The starting design was a nanobody modelled against the bacterial UPF0102 protein ENN18_05440, with its CDR2 and CDR3 loops lying across a surface of strands, loops and helix. All structures and binding outcomes described here were computed rather than measured.

Target sequence: MDKILAGKKGEDLAIKFLKKAGYIILARNYRDSMGEVDIIAEEDGALVFIEVKSRGSLRYGDPKEAITAHKKRQLSRTALAFINKNGLFSQRARFDVVTIQFVGGQPQFELIKNAFDVSY

Starting nanobody: QVQLQESGGGLEQPGGSLRLSCATSGVPLQFPTIGWYRQAPGKQRELVATFYLSSNIKYADFVEGRFTISRDNAKNTVYLQMNGLRPEDTAVYYCHAKELSFSEDPNEHYWGQGTQVTVSS

Predicted complex (target, then binder):
């Protein structure tokens, strides 16, 4: 189970789920000098930066705080650099989280829109 | 390789209409921007209309509601419907696409060869 959620397979499942939820995928495994973003997408006119988490990677019973302050800053800086680089200033932007957990061999997804605010 | 080919230019009278087409080919159409620029003699190239991603559109102020950008993703084509043409719209019109940049390198830009629009005075 944990192996299935690690790396590329977890992202493949998340992308399939996101497409069914109306997201248009722009990039996956995006990296630049500012950091990394698991998925960049467009949804309902917004530019969305998405982190994929398995349930097993969540910290000790605190799913709301699954993403550290350091990671939020990294994601925020990376998103702003991507927006500036690509001239996407007219778009609304947000950060979403997709969690994946297997229950009875079946993937269970949770989509958390606007999971956190920009952090410096 | 990405290629952009414009068509639909020509000579028109003031108040007339033209429809420009930009056919795209090559790699998939995931451009952060795709649209139209124009360049009149002795002037810098200027934005006319563009899509940002799938749905957001920007028009230059001088368009004043006379032009409409649209797209047909099944045909990989972007259009510019130009109504109420004026002599000052005389220019070469270029299709432009900016590819998403995933590195520190400059964005890849693609330009068509241009199509001449001439509006008599």
């Amino acid at each position: 189970m944990d192996k299935i959620l690690a790396g590329k397979k977890g992202e493949d499942l998340a992308i399939k789920f996101l497409k069914k939820a109306g997201y248009i995928i722009l990039a996956r495994n995006y990296r630049d000098s500012m950091g990394e973003v698991d998925i960049i997408a467009e949804e309902d006119g917004a530019l969305v930066f998405i982190e994929v988490k398995s349930r097993g990677s969540l910290r000790y019973g605190d799913p709301k705080e699954a993403i550290t302050a350091h990671k939020k800053r990294q994601l925020s800086r990376t998103a702003l650099a991507f927006i500036n680089k690509n001239g996407l200033f007219s778009q609304r932007a947000r950060f979403d989280v997709v969690t994946i957990q297997f229950v009875g061999g079946q993937p269970q997804f949770e989509l958390i829109k606007n999971a956190f605010d920009v952090s410096y | 390789q990405v290629q952009l080919q414009e068509s639909g230019g020509g000579l028109e009278q003031p108040g007339g209409s033209l429809r420009l087409s930009c056919a795209t080919s090559g790699v998939p159409l995931q451009f952060p921007t795709i649209g139209w620029y124009r360049q009149a003699p002795g002037k810098q190239r200027e934005l006319v209309a563009t899509f940002y991603l799938s749905s957001n559109i920007k028009y230059a102020d001088f368009v004043e509601g006379r032009f409409t950008i649209s797209r047909d993703n099944a045909k990989n084509t972007v259009y510019l419907q130009m109504n109420g043409l004026r002599p000052e719209d005389t220019a070469v019109y270029y299709c432009h696409a900016k590819e998403l940049s995933f590195s520190e390198d400059p964005n890849e830009h693609y330009w068509g060869q241009g199509t001449q629009v001439t509006v008599s005075s």

Residues are numbered sequentially along each chain, without an antibody numbering scheme. In CDR2, Leu53 rested against target Glu42, Leu88 and Gln91, while Ser54 hydrogen-bonded to Glu42 and Asn56 to Gln91. In CDR3, Lys98, Leu100, Ser101, Asp105 and Asn107 gathered around the target's helical Lys85 and Asn86. Binder Phe102 lay against target Ala27, Tyr30 and Phe82, and binder Glu104 bonded to target Ser33. This design was the first baseline, and each mutant was made from and compared with the baseline of the time.

The first mutant, Leu53→Arg with Ser101→Ala, was expected to be a much weaker binder. It could not be placed reliably on the target. Alanine could in principle have kept Ser101's backbone bond to target Asn86, so suspicion fell more on the long, charged arginine beside target Leu88, although the pair was not separated.

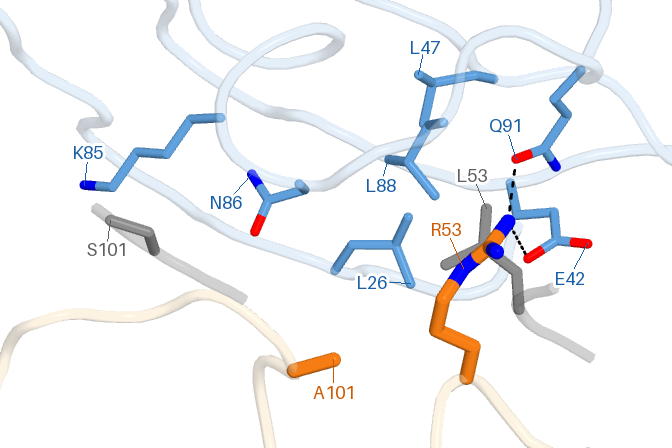
Leu53→Arg and Ser101→Ala near target Glu42, Lys85, Asn86 and Leu88, with old side chains gray, new ones orange and target residues blue. These views use one predicted model apiece and draw its polar contacts as dashes; the discussion ignores those that don't recur across predictions.

Leu100→Thr together with Asp105→Gln was predicted to be damaging. Leu100 had leaned on target Asn86, and Asp105 had bonded to Lys85 through its backbone. With no dependable model of the new complex, either threonine's shorter reach or the loss of a charge opposite the lysine might have been responsible.

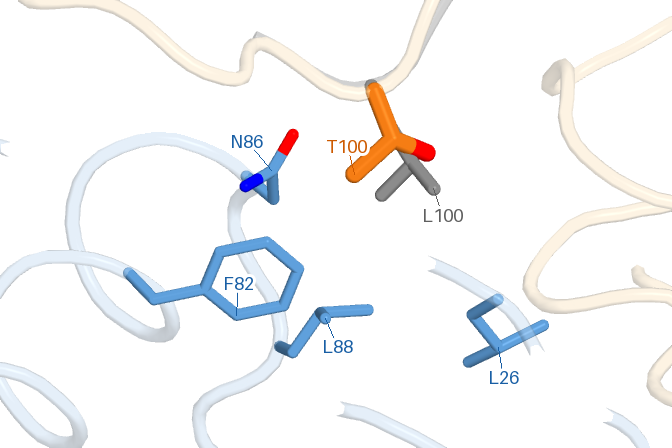
Leu100→Thr beside target Leu26, Phe82 and Asn86.

For Gln30→Phe with Phe102→Tyr, the predicted effect was negative, and the mutant's position was uncertain. Gln30, in CDR1, had only grazed target Leu26, whereas Phe102 had sat among Ala27, Tyr30 and Phe82. An added hydroxyl may have suited that largely nonpolar site poorly.

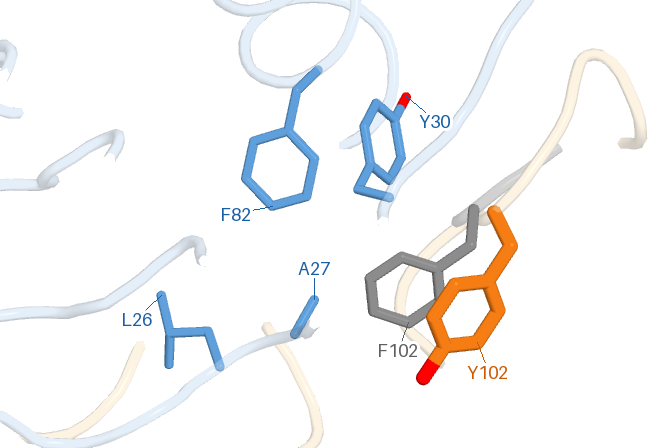
Phe102→Tyr among target Leu26, Ala27, Tyr30 and Phe82.

Combining Leu53→Val and Asn56→Gly gave a design expected to be a weaker binder. No clear binding arrangement emerged. Valine shortened the side chain that had reached target Glu42 and Leu88, and glycine removed the amide available to Gln91, so either could have loosened CDR2.

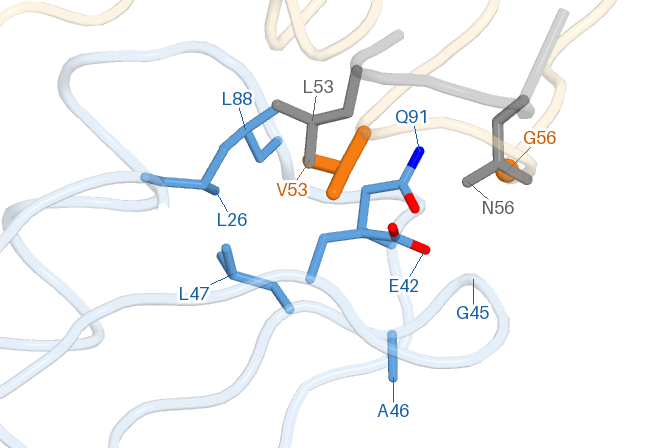
Leu53→Val and Asn56→Gly near target Glu42, Leu88 and Gln91.

Tyr52→Ile, in CDR2, was predicted to be advantageous. The tyrosine had merely brushed target Gly87, Leu88 and Gln91, but isoleucine settled against Gln91. Binder Asn56 also gained contact with target Gly45, while Leu53 lost its contact with Leu88. The compact, branched side chain may have let the loop seat better. This mutant became the baseline.

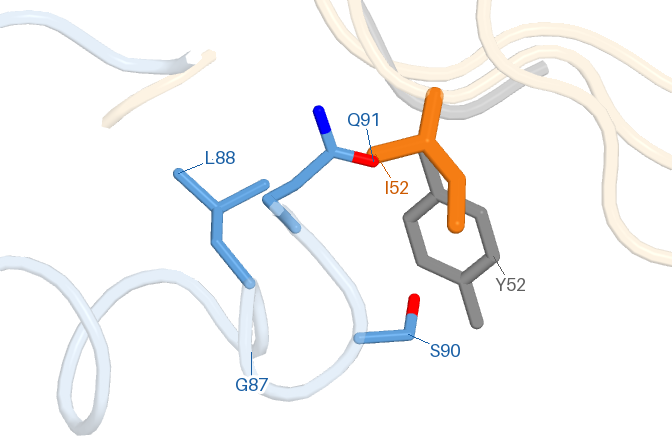
Tyr52→Ile beside target Leu88, Ser90 and Gln91.

The pair Leu53→Val and Leu100→Val was predicted to be severely damaging. In the baseline, Leu53 touched target Glu42, Leu47 and Gln91, and Leu100 touched Leu26, Phe82 and Asn86. The mutant had no trustworthy placement, perhaps because shortening both leucines left gaps under two loops at once.

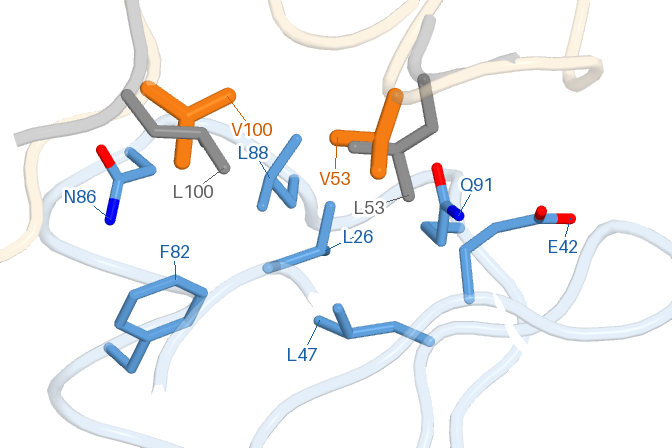
Leu53→Val and Leu100→Val near target Leu26, Glu42, Leu47, Phe82 and Asn86.

Asn56→Leu alone had a negative predicted effect. Asparagine had hydrogen-bonded to target Gln91 and the backbone of Gly45. Leucine, similar in size but unable to form side-chain hydrogen bonds, only skimmed Gln91, and binder Ile52 lost its hold on that residue too. The polar amide therefore appeared to matter.

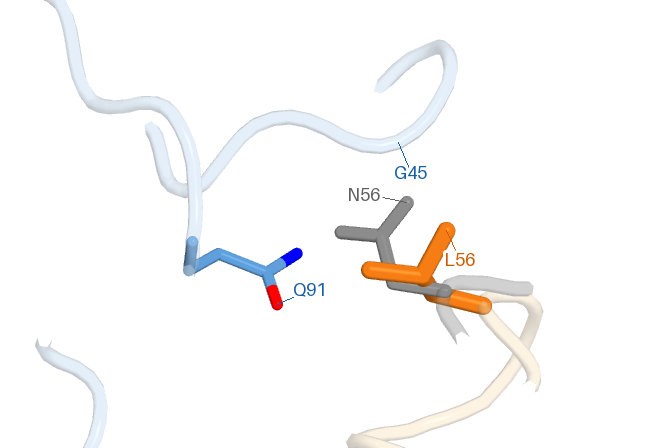
Asn56→Leu beside target Gly45 and Gln91.

A mutant carrying Leu100→Glu and Phe102→Tyr was expected to be a weaker binder. Both original residues had contacted target Leu26 and Phe82, and their replacements gave no settled complex. Bringing a charge and a hydroxyl to this hydrophobic patch was plausibly costly, though their separate contributions were unknown.

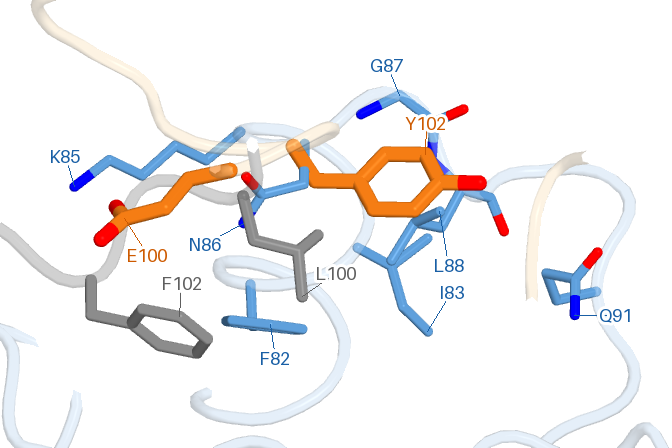
Leu100→Glu and Phe102→Tyr, overlaid on the baseline's pose, near target Phe82, Lys85 and Asn86.

In CDR1, the predicted effect of Gln30→Arg with Pro32→Leu was positive. Neither original residue had kept a steady contact. Arginine lay along target Ile24 and hydrogen-bonded to the backbone of Ile25, uses well suited to its long aliphatic stem and polar tip. Leu32 made no lasting contact but might have altered the loop's shape, so arginine could not take sole credit. Elsewhere, binder Leu53 regained target Leu88 and Ile52 slipped from Gln91. Both substitutions entered the baseline.

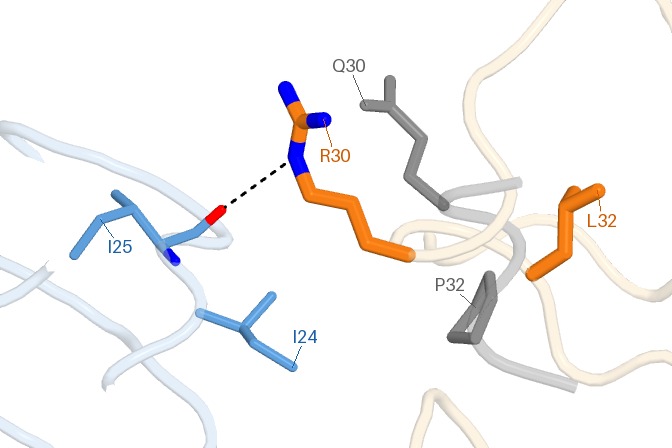
Gln30→Arg and Pro32→Leu, shown with target Ile24 and Ile25.

With Leu53→Lys, the nanobody was expected to be a far weaker binder. Leucine had bridged target Glu42 and Leu88, and the lysine mutant could not be positioned with confidence. Although a salt bridge to Glu42 might have seemed attractive, the site apparently preferred nonpolar packing.

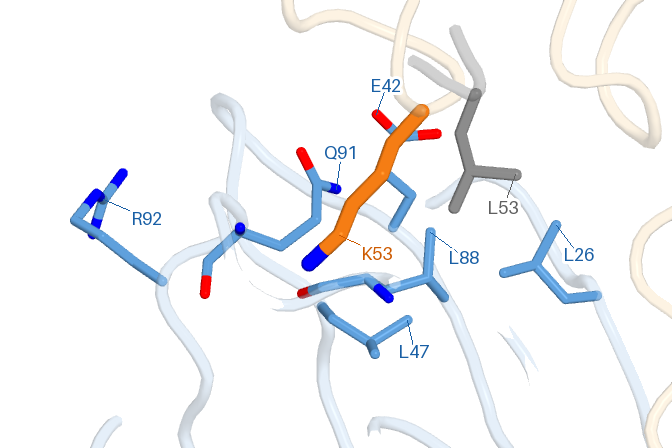
Leu53→Lys, overlaid on the baseline's pose, near target Glu42, Leu47 and Leu88.

Leu100→Tyr was predicted to be highly damaging. Leucine had fitted against target Leu26 and Asn86, whereas tyrosine left the binding mode unresolved. Its rigid ring and hydroxyl may have been too much for the space.

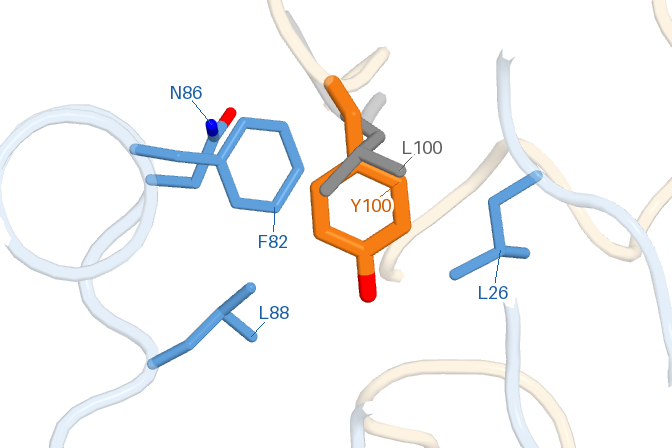
Leu100→Tyr among target Leu26, Phe82, Asn86 and Leu88.

Pairing Arg30→Lys with Leu100→Tyr had a strongly negative predicted effect. The model gave no firm indication of whether lysine could keep arginine's contacts with target Ile24 and Ile25. Since the tyrosine alone had already carried a large predicted penalty, little could be learned about the lysine.

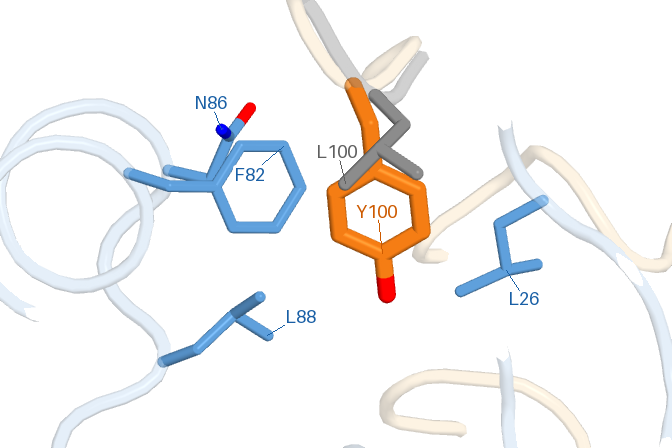
Leu100→Tyr in the double mutant, beside target Leu26, Phe82 and Asn86.

Ser54→Tyr plus Ser101→Gly was expected to yield a much weaker binder. Ser54 had bonded to target Glu42 through both backbone and side chain, and Ser101 to Asn86 through its backbone. The mutant lacked a credible placement. Tyrosine might have crowded Glu42, or glycine might have made CDR3 too flexible.

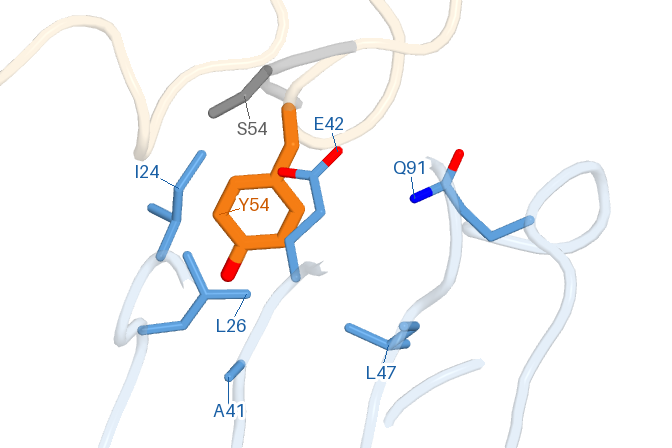
Ser54→Tyr, overlaid on the baseline's pose, near target Ile24, Leu26 and Glu42.

The predicted effect of Arg30→Phe with Leu100→Met was sharply negative, and no convincing complex was obtained. Phenylalanine could not offer arginine's hydrogen bond to target Ile25. Methionine was still hydrophobic but lacked the branched shape that had met Leu26 and Asn86. Either change could have accounted for the result.

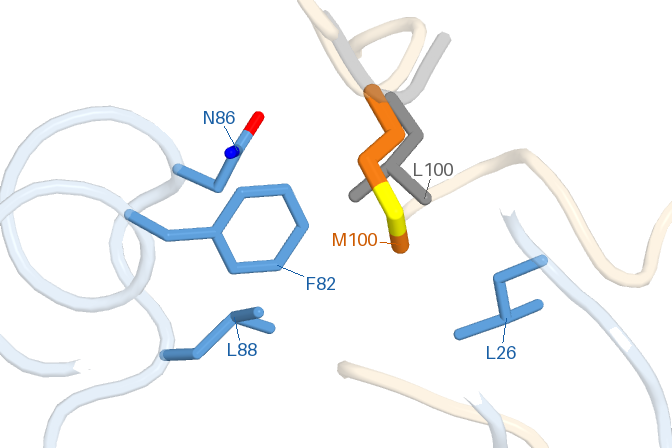
Leu100→Met beside target Leu26, Phe82 and Asn86.

Ile52→Thr and Ser55→Gly were together predicted to be very damaging. Ile52 had been only lightly in touch with the target around Gln91, while Ser55 had hydrogen-bonded to Glu42. The mutant's orientation was indeterminate, possibly because a lost hydroxyl at 55 or reduced nonpolar bulk at 52 unsettled CDR2.

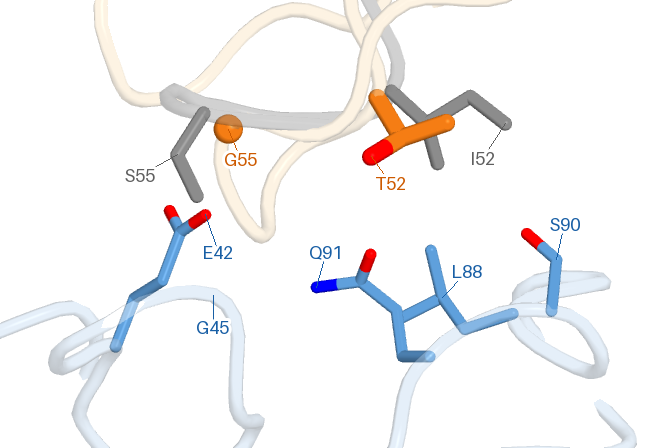
Ile52→Thr and Ser55→Gly, overlaid on the baseline's pose, near target Glu42, Leu88 and Gln91.

Ser54→Asn with Ser55→Phe produced a design expected to be a stronger binder. Both serines had bonded to target Glu42. Asn54 preserved the bonds at its position and added contact with Ile24, while Phe55 exchanged hydrogen bonding for packing against Ile24, Glu42 and Gly45. Binder Ile52 also returned to target Gln91. Covering more surface while keeping a polar partner for Glu42 probably helped, and the pair was carried into the baseline.

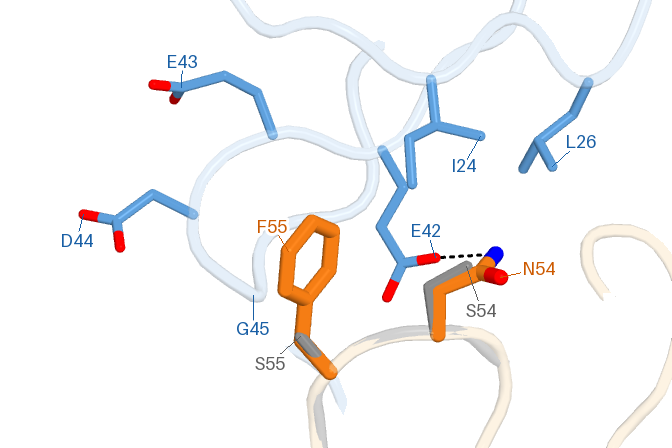
Ser54→Asn and Ser55→Phe beside target Ile24, Glu42 and Gly45.

Ile52→Val had a large negative predicted effect. Isoleucine had rested on target Gln91, and removing a single methyl group left no well-defined complex. That contact had come and gone in earlier baselines, so it did not readily explain so large a change.

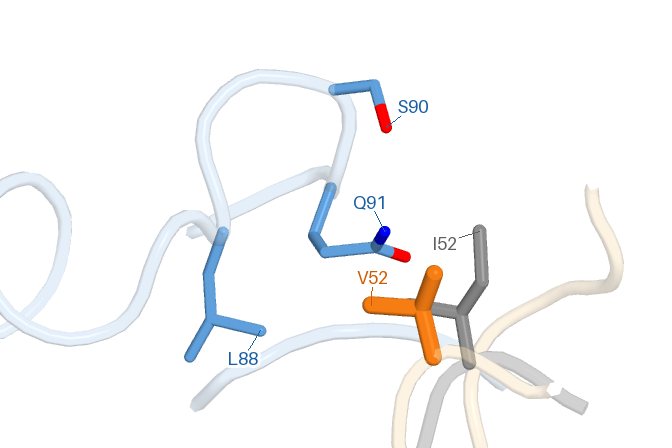
Ile52→Val near target Leu88, Ser90 and Gln91.

The best design overall thus carried Gln30→Arg, Pro32→Leu, Tyr52→Ile, Ser54→Asn and Ser55→Phe. It was expected to be a much stronger binder than the start, although its modelled interface was only moderately certain. In that model, binder Arg30 still lay on target Ile24 but no longer showed the bond to Ile25, and binder Phe31 touched target Leu26.

Final nanobody: QVQLQESGGGLEQPGGSLRLSCATSGVPLRFLTIGWYRQAPGKQRELVATFILNFNIKYADFVEGRFTISRDNAKNTVYLQMNGLRPEDTAVYYCHAKELSFSEDPNEHYWGQGTQVTVSS

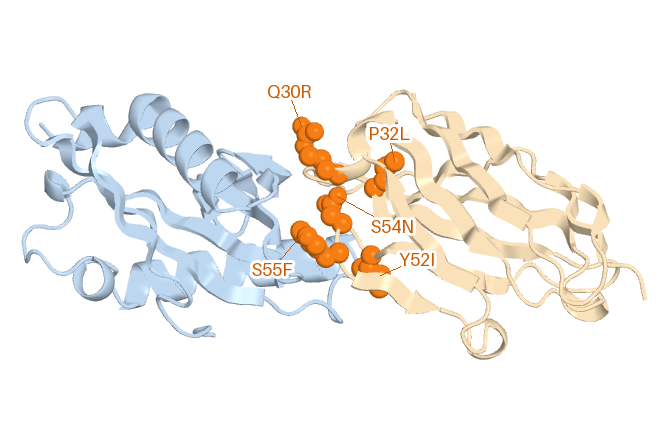
The whole final complex, with the target pale blue, the binder pale orange and side chains that differ from the start as orange spheres.

Taken together, the predictions favored a binder that covered the target's hydrophobic residues while satisfying the polar groups around them. In CDR3, this meant Leu100 and Phe102 on target Leu26 and Phe82, with Lys98, Ser101, Ser103 and Asn107 hydrogen-bonding at target Lys85 and Asn86. In CDR2, it meant isoleucine at 52, leucine at 53 against target Glu42 and Leu88, a small hydrogen-bonding residue at 54 for Glu42, and an amide at 56 for Gly45 and Gln91. Coverage of target Ile24 by Arg30, Asn54 and Phe55 was also favored, though each arrived as part of a pair. Single substitutions argued against valine or tyrosine at 52, lysine at 53, leucine at 56 and tyrosine at 100. Double mutants suggested, less directly, avoiding shorter side chains at 53 and 100, added polarity at 100 and 102, and glycine in the contacting loops.